Q: The site on our target, a cupin domain from Peptoniphilaceae, puts exposed leucine and isoleucine among acidic side chains and a lysine. How does a nanobody cover the greasy parts while accommodating the charges?

The target sequence: MKYSVKDTSAKAHNIYESDNQVVTHLNLKAGESIPSHNSDMSVVVVIYEGEIIFTEENKDYTIKAGDIITLKPNLSHSLKALEDSKLMVIKSDLK

The starting nanobody: EVQLVESGGGLVQAGGSLRLSCVASGIDFDNYAMAWYRQPPGNERDWVATIYKDRLKYADSVKGRFTVSRDNAKNTLYLQMNSLEPEDTATYYCWDMDNEIWGQGTLVTVSS

Here is the predicted structure of the unmutated complex.
């Protein structure tokens, strides 16, 4: 099944959901952030436009198109947009 | 306690230059993402520029005319504004993206 971004004006919206997987699209304007939080699922972040600071337990990564981040469950993380940025956040229960 | 204080605003003729300063206390600029915003009269705040370590990003409307820099020893962020236009008239704010704290703003008026 093919799923597409539906609402490019929304800061966040889910484009796919199942019992064990969620794919969320983020549209962050320059200067916006997602405050520190954690998930009990494994996380993959795929940025395809712009540049963000991804922070994991006080370690910062600058990522741009072509980069991914992987996160084990229950690690705190945040995102800060250095410029207008678009990314996918894939959360998976990989028990 | 984190505080941001902007200064350097004023009245300038079109084509002129100004340098704005943002002095921070309670933080170490080295590890924080900082931004400049501006609010034109009667309008919402607009993003101007972002700085994080050696990464600099600018809004298209100011690219090539404005330069962000910082002096970590003085905990000061700068905005050098060249080739000013009347459309640059606004209150300029610095923004701490980590602590989500605004400064009080400094007014820049560009006369034609």
């Amino acid at each position: 099944m093919k799923y597409s971004v539906k609402d490019t004006s929304a800061k966040a919206h889910n484009i796919y959901e199942s019992d064990n997987q969620v794919v969320t699209h983020l549209n962050l304007k320059a200067g916006e952030s997602i405050p520190s939080h954690n998930s009990d699922m494994s996380v993959v972040v795929v940025i395809y436009e712009g540049e963000i600071i991804f922070t994991e337990e006080n370690k910062d990564y600058t990522i741009k198109a072509g980069d991914i981040i992987t996160l084990k469950p229950n690690l705190s993380h945040s995102l800060k947009a250095l410029e207008d940025s678009k990314l996918m956040v894939i959360k998976s229960d990989l028990k | 306690e984190v505080q941001l204080v902007e200064s350097g605003g004023g009245l300038v003729q079109a084509g002129g230059s100004l340098r704005l300063s943002c002095v921070a206390s309670g933080i170490d600029f080295d590890n924080y993402a900082m931004a400049w915003y501006r609010q034109p009269p009667g309008n919402e705040r607009d993003w101007v520029a972002t700085i994080y370590k050696d990464r600099l990003k600018y809004a298209d409307s100011v690219k090539g005319r404005f330069t962000v820099s910082r002096d970590n020893a003085k905990n000061t962020l700068y905005l050098q504004m060249n080739s000013l236009e009347p459309e640059d008239t606004a209150t300029y704010y610095c923004w701490d993206m980590d602590n989500e704290i605004w400064g009080q703003g400094t007014l820049v008026t560009v006369s034609s």

A: Every structure and change in binding here is predicted, not measured. Numbering runs sequentially along each chain, with no antibody scheme, and all mutations are in the binder. Initially, its CDR2 lies over target Leu82, its CDR3 meets target Lys80, and framework residues Tyr37 and Trp47 hold target Ala30.

Q: The first trial is Lys57Leu/Asp98Gly. In CDR2, Lys57 lies against target Leu82 and forms salt bridges with Glu51 and Glu83; in CDR3, Asp98 pairs with target Lys80. Do you estimate that binding strengthens, weakens or holds?

A: It weakens greatly, by this estimate, and no reliable pose emerges. Losing charge pairs in both loops may be responsible, though the mutations cannot be judged separately.

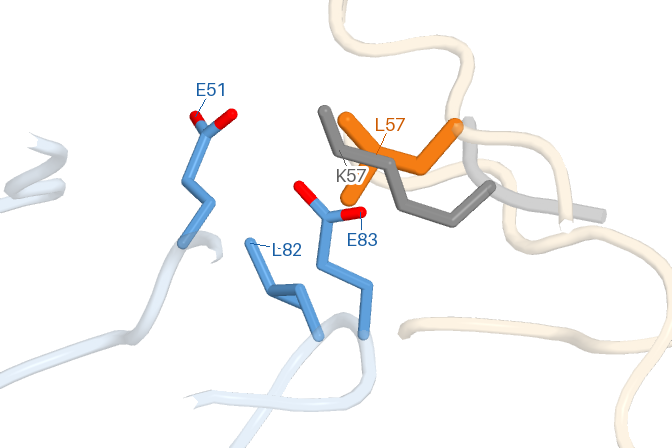
Lys57Leu, old side chain gray and new orange, beside target Glu51, Leu82 and Glu83 in blue. Throughout, dashed lines are the polar contacts of just the one model drawn; the text goes by what most predictions agree on, which may be fewer bonds.

Q: In Ala33Trp/Glu100Leu, CDR1's Ala33 only grazes target Ile53 and Lys80, while CDR3's Glu100 hydrogen-bonds to target Ser33. Which is predicted to bind more tightly, this variant or the best design so far?

A: Neither; they look about equivalent, so the start stays. The binder docks differently, however, with Trp33 brushing target Asn14, Thr24 and Lys91, and Leu100 against target Lys11 and Glu32. That says little about either side chain's fit at the original site.

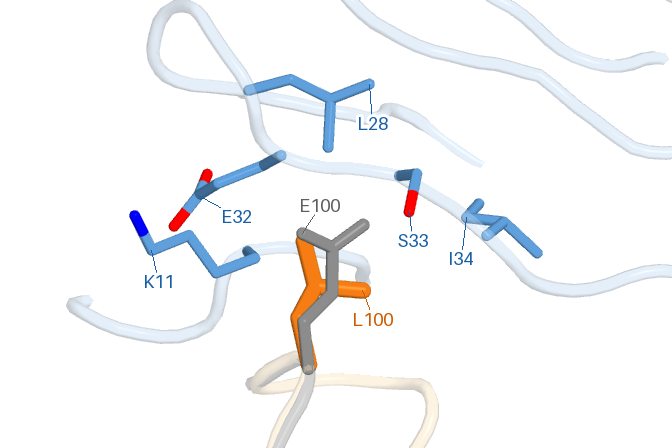
Glu100Leu near target Lys11, Glu32 and Ser33, with the old binder laid onto the new pose.

Q: Ala33Thr/Arg55Tyr also changes CDR2's Arg55, which rests on target Thr62 and Leu82 and pairs with Glu51. How would you sort it: stronger binder, weaker binder or no change?

A: A much weaker binder, as predicted, with no trustworthy placement. A rigid ring may fit poorly at 55, but threonine at 33 could also be responsible.

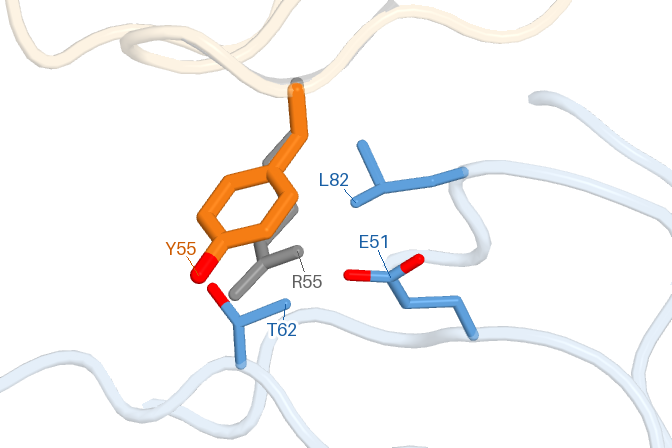
Arg55Tyr overlaid on the earlier pose, beside target Glu51, Thr62 and Leu82.

Q: CDR2's Tyr52 covers target Ile53 and Leu82 and hydrogen-bonds to Asp60. Does Tyr52Arg/Asp98Tyr, which also removes the charge pair with target Lys80, cost us binding?

A: Yes, a great deal is predicted to be lost, and the pose is uncertain. Arginine may be a poor cover for those hydrocarbon side chains; the part played by Tyr98 is unknown.

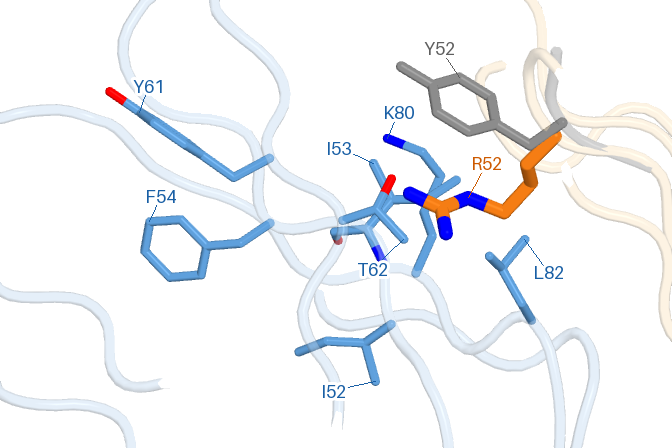
Tyr52Arg overlaid on the earlier pose, near target Ile53, Lys80 and Leu82.

Q: Thr50, also in CDR2, touches target Leu82 and hydrogen-bonds to its backbone. True or false: Thr50Asp/Tyr52Trp, which also enlarges the neighboring ring, would favor binding.

A: False; it is expected to disfavor binding strongly, leaving no dependable pose. Burying a carboxylate against leucine is usually costly, and tryptophan may add crowding.

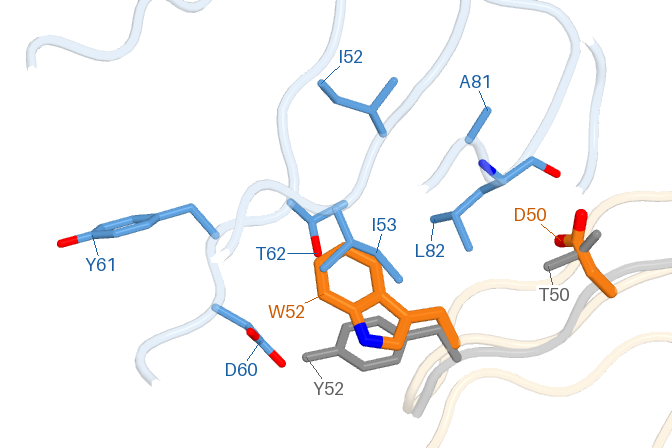
Thr50Asp/Tyr52Trp overlaid on the earlier pose, near target Ile53, Asp60 and Leu82.

Q: Arg55Ala/Lys57Phe replaces the positive residues facing target Glu51 and Glu83. What is your estimate?

A: Binding weakens by this estimate, plainly though less severely, and no pose is convincing. Those glutamates presumably miss having a positive partner, and alanine offers little surface to target Leu82.

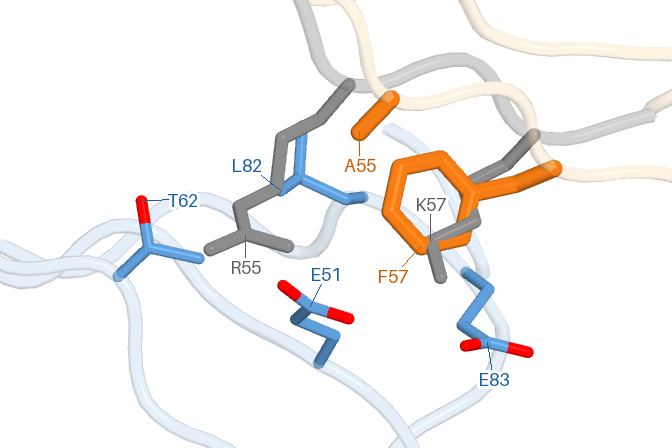
Arg55Ala/Lys57Phe beside target Glu51, Thr62, Leu82 and Glu83.

Q: Tyr52Ser keeps a hydroxyl but removes the ring lying on target Ile53 and Leu82. How does it compare with the best design so far?

A: The starting design is predicted to bind far more tightly, and the variant has no clear placement. This single mutation shows that position 52 matters, probably because serine is too short to cover the hydrophobic patch or reach target Asp60.

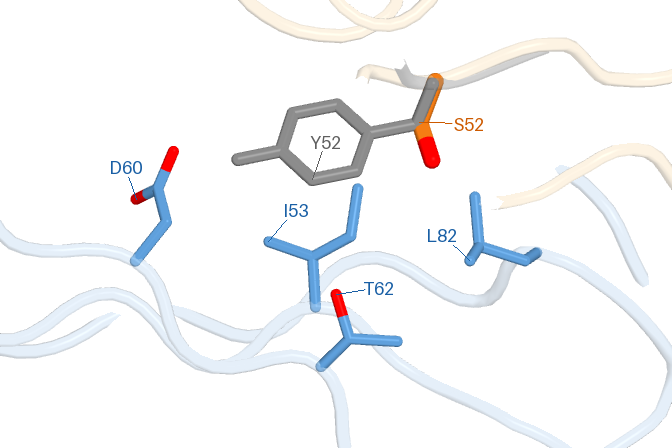
Tyr52Ser overlaid on the earlier pose, near target Ile53, Asp60, Thr62 and Leu82.

Q: Thr50Tyr puts a large ring where threonine meets the backbone of target Leu82. Stronger, weaker or unchanged?

A: Much weaker in the prediction, with no settled complex. Threonine holds its hydroxyl close to the main chain, whereas tyrosine carries it far out and probably needs more room than exists here.

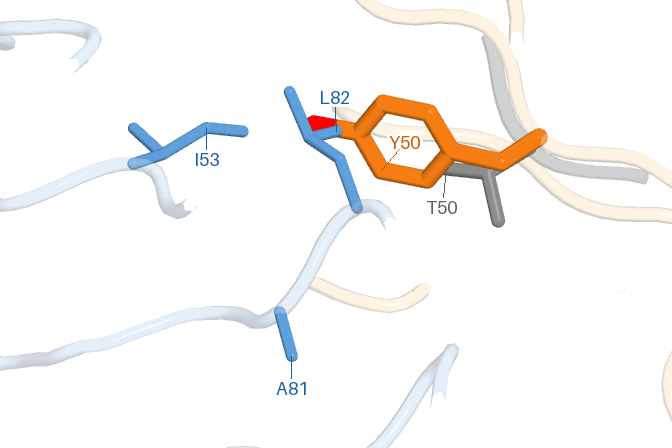
Thr50Tyr overlaid on the earlier pose, beside target Ile53, Ala81 and Leu82.

Q: Thr50Asp/Tyr52Phe changes both residues on target Leu82, keeping a ring at 52 without the hydroxyl that meets Asp60. Is there a cost?

A: Yes, a large predicted loss, and the docking is unresolved. Phenylalanine is a conservative replacement, so suspicion falls on Asp50, though neither mutation is isolated.

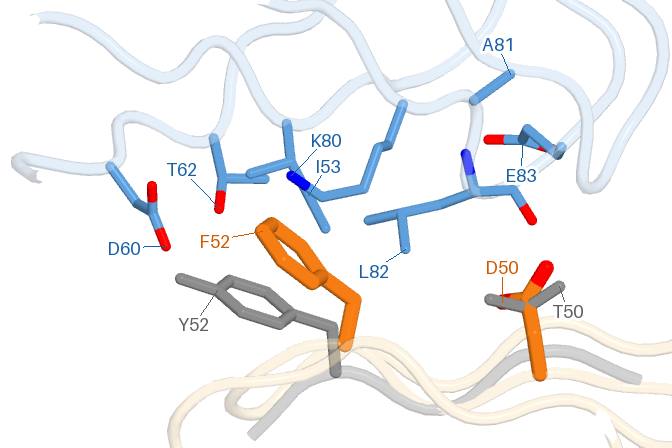
Thr50Asp/Tyr52Phe overlaid on the earlier pose, near target Ile53, Asp60 and Leu82.

Q: Tyr52Met/Glu100Lys replaces the ring on target Ile53 and the acid bonded to target Ser33. True or false: it would favor binding.

A: False; modelled binding falls sharply, with no credible pose. Flexible methionine may not reproduce a flat ring's packing, and the charge reversal could contribute.

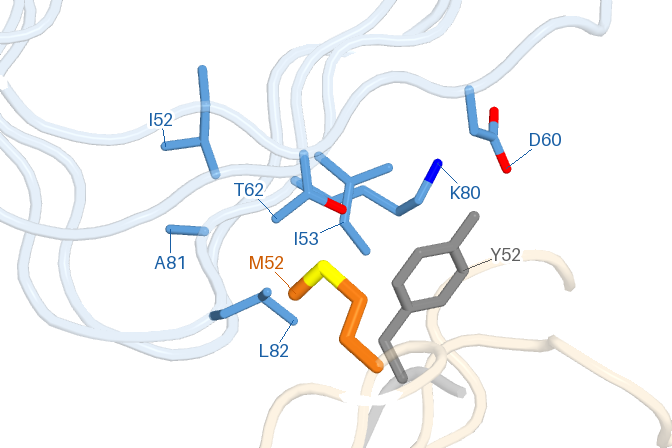
Tyr52Met overlaid on the earlier pose, near target Ile53, Asp60 and Leu82.

Q: Tyr52Met/Trp95Arg combines that methionine with a change to CDR3's Trp95, which just brushes target Gly31. Does binding strengthen, weaken or hold?

A: It weakens greatly, by this estimate, again without a reliable arrangement. Methionine is the shared suspect, but losing the tryptophan might also disturb how CDR3 sits.

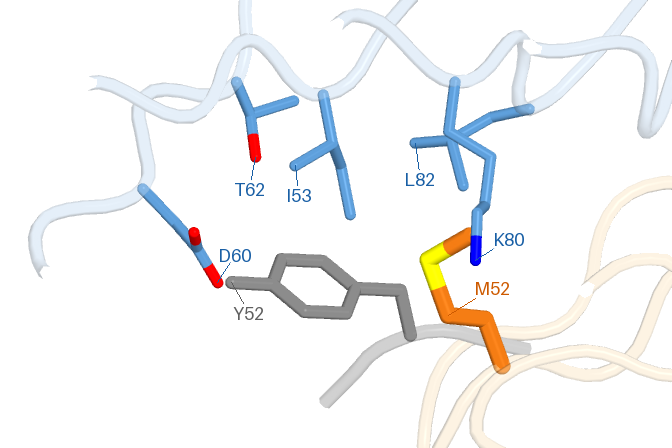
Tyr52Met beside target Ile53, Asp60, Thr62, Lys80 and Leu82.

Q: Thr50Arg trades the backbone hydrogen bond at target Leu82 for a positive charge near Glu51 and Glu83. Which binds more tightly, this or the best design so far?

A: The starting design, by a wide predicted margin; the variant cannot be placed with confidence. With acid, ring and base all faring badly, position 50 seems to need a compact, neutral side chain.

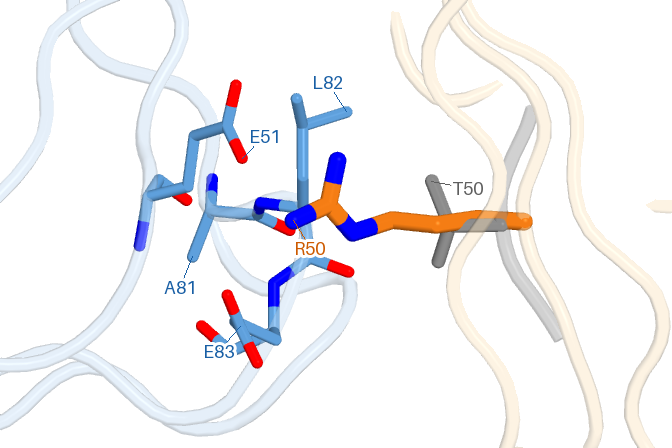
Thr50Arg overlaid on the earlier pose, near target Glu51, Leu82 and Glu83.

Q: CDR3's Met97 nestles against target Gly31 and Lys80. Which bin does Met97Val belong in?

A: The weaker one, with a large predicted drop and no firm pose. Both residues are hydrophobic, so shape is the likely issue: valine is short and branched, lacking methionine's reach.

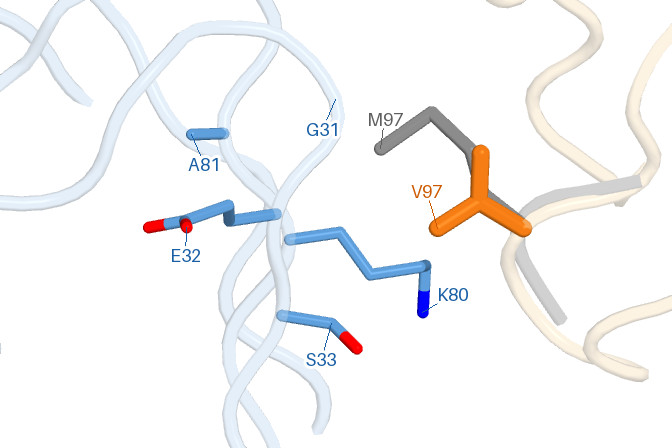
Met97Val overlaid on the earlier pose, near target Gly31, Ser33 and Lys80.

Q: Ala33Val/Tyr52Asp changes the alanine skimming target Ile53 and the ring covering it. Does that cost anything?

A: Yes, predicted binding drops steeply and the placement is doubtful. Aspartate would expose the hydrophobic patch and might repel target Asp60; valine's effect cannot be separated.

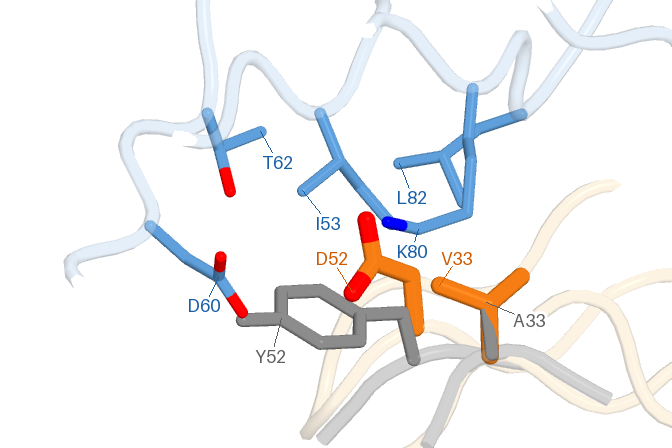
Ala33Val/Tyr52Asp overlaid on the earlier pose, near target Ile53, Asp60 and Leu82.

Q: Tyr52Arg/Arg55Tyr swaps the residues facing target Ile53 and Glu51. True or false: the exchange would favor binding.

A: False; it is computed to disfavor binding heavily, with no persuasive pose. The loop's composition is unchanged, which suggests that the location of each group matters more than overall charge.

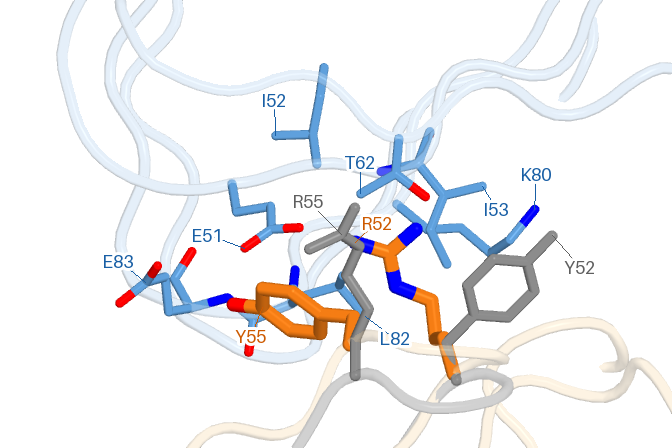
Tyr52Arg/Arg55Tyr overlaid on the earlier pose, near target Glu51, Ile53 and Leu82.

Q: Arg55Ile replaces the arginine that pairs with target Glu51 and rests on Thr62 and Leu82. What is your estimate?

A: Binding strengthens, by this estimate, and this becomes the best design so far. Ile55 touches the same target residues without the salt bridge, and binder Tyr52 now also contacts target Thr62. Isoleucine probably fits this surface more snugly than arginine, while binder Lys57 still supplies a partner for target Glu51. The earlier alanine and tyrosine may have been too small and too bulky, though both came with other mutations.

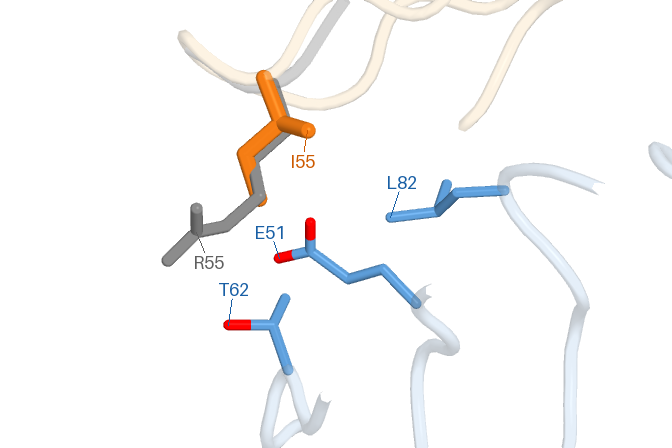
Arg55Ile beside target Glu51, Thr62 and Leu82.

Q: With Ile55 carried forward, consider Tyr32Glu/Asp98Phe. CDR1's Tyr32 has no lasting target contact, and Asp98 pairs with target Lys80. Which binds more tightly, this variant or the best design so far?

A: The variant, according to the prediction, so both mutations are kept. Phe98 lies against target Ile53 and the side chain of Lys80, while binder Glu32 makes no steady contact. Binder Met97 shifts from target Gly31 to Leu82, and the hydrogen bonds from Tyr52 to target Asp60 and from Glu100 to target Ser33 disappear.

Wider hydrophobic coverage plausibly outweighs those losses, although an indirect effect of Glu32 cannot be excluded. The similar Tyr98 fared badly earlier, but in a variant that also lacked Tyr52.

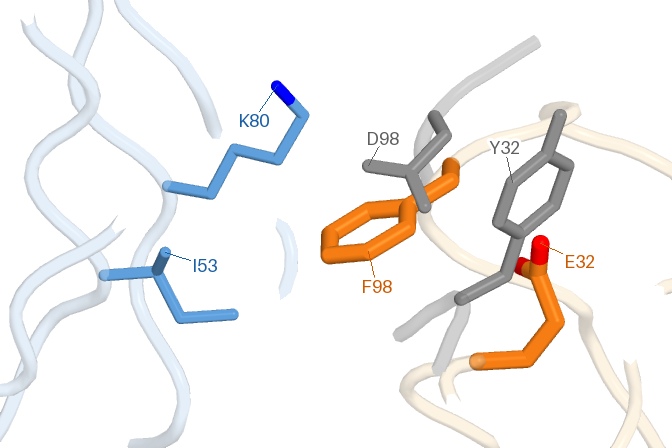
Tyr32Glu/Asp98Phe, with target Ile53 and Lys80.

Q: Which design is best overall?

A: The one carrying Tyr32Glu/Arg55Ile/Asp98Phe. It is predicted to bind far better than the start, with moderate confidence in its interface.

Its sequence: EVQLVESGGGLVQAGGSLRLSCVASGIDFDNEAMAWYRQPPGNERDWVATIYKDILKYADSVKGRFTVSRDNAKNTLYLQMNSLEPEDTATYYCWDMFNEIWGQGTLVTVSS

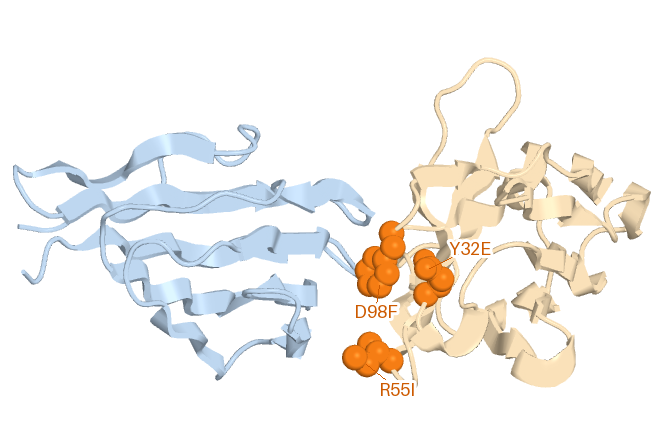
The final complex, target pale blue and binder pale orange, with side chains that differ from the start as orange spheres.

Q: What does this target want from a binder?

A: The predictions favor well-fitted hydrophobic cover over target Ile53, Thr62, Leu82 and the stem of Lys80. On the binder, that means tyrosine at 52, apparently more for its ring than its hydrogen bond, isoleucine at 55, long flexible methionine at 97 and probably phenylalanine at 98.

Around this cover, the favored design keeps compact Thr50 bonded to the backbone of target Leu82, and Lys57 paired with target Glu51 and Glu83, although that lysine is never changed alone. Binder Tyr37 and Trp47 hold target Ala30, and Trp95 rests on target Gly31.

The predictions argue against bulk or charge at binder position 50, losing the ring at 52, shortening 97 to valine, and removing both positive charges at 55 and 57. Not every salt bridge needs saving: here, those from 55 and 98 give way to nonpolar packing as predicted binding improves.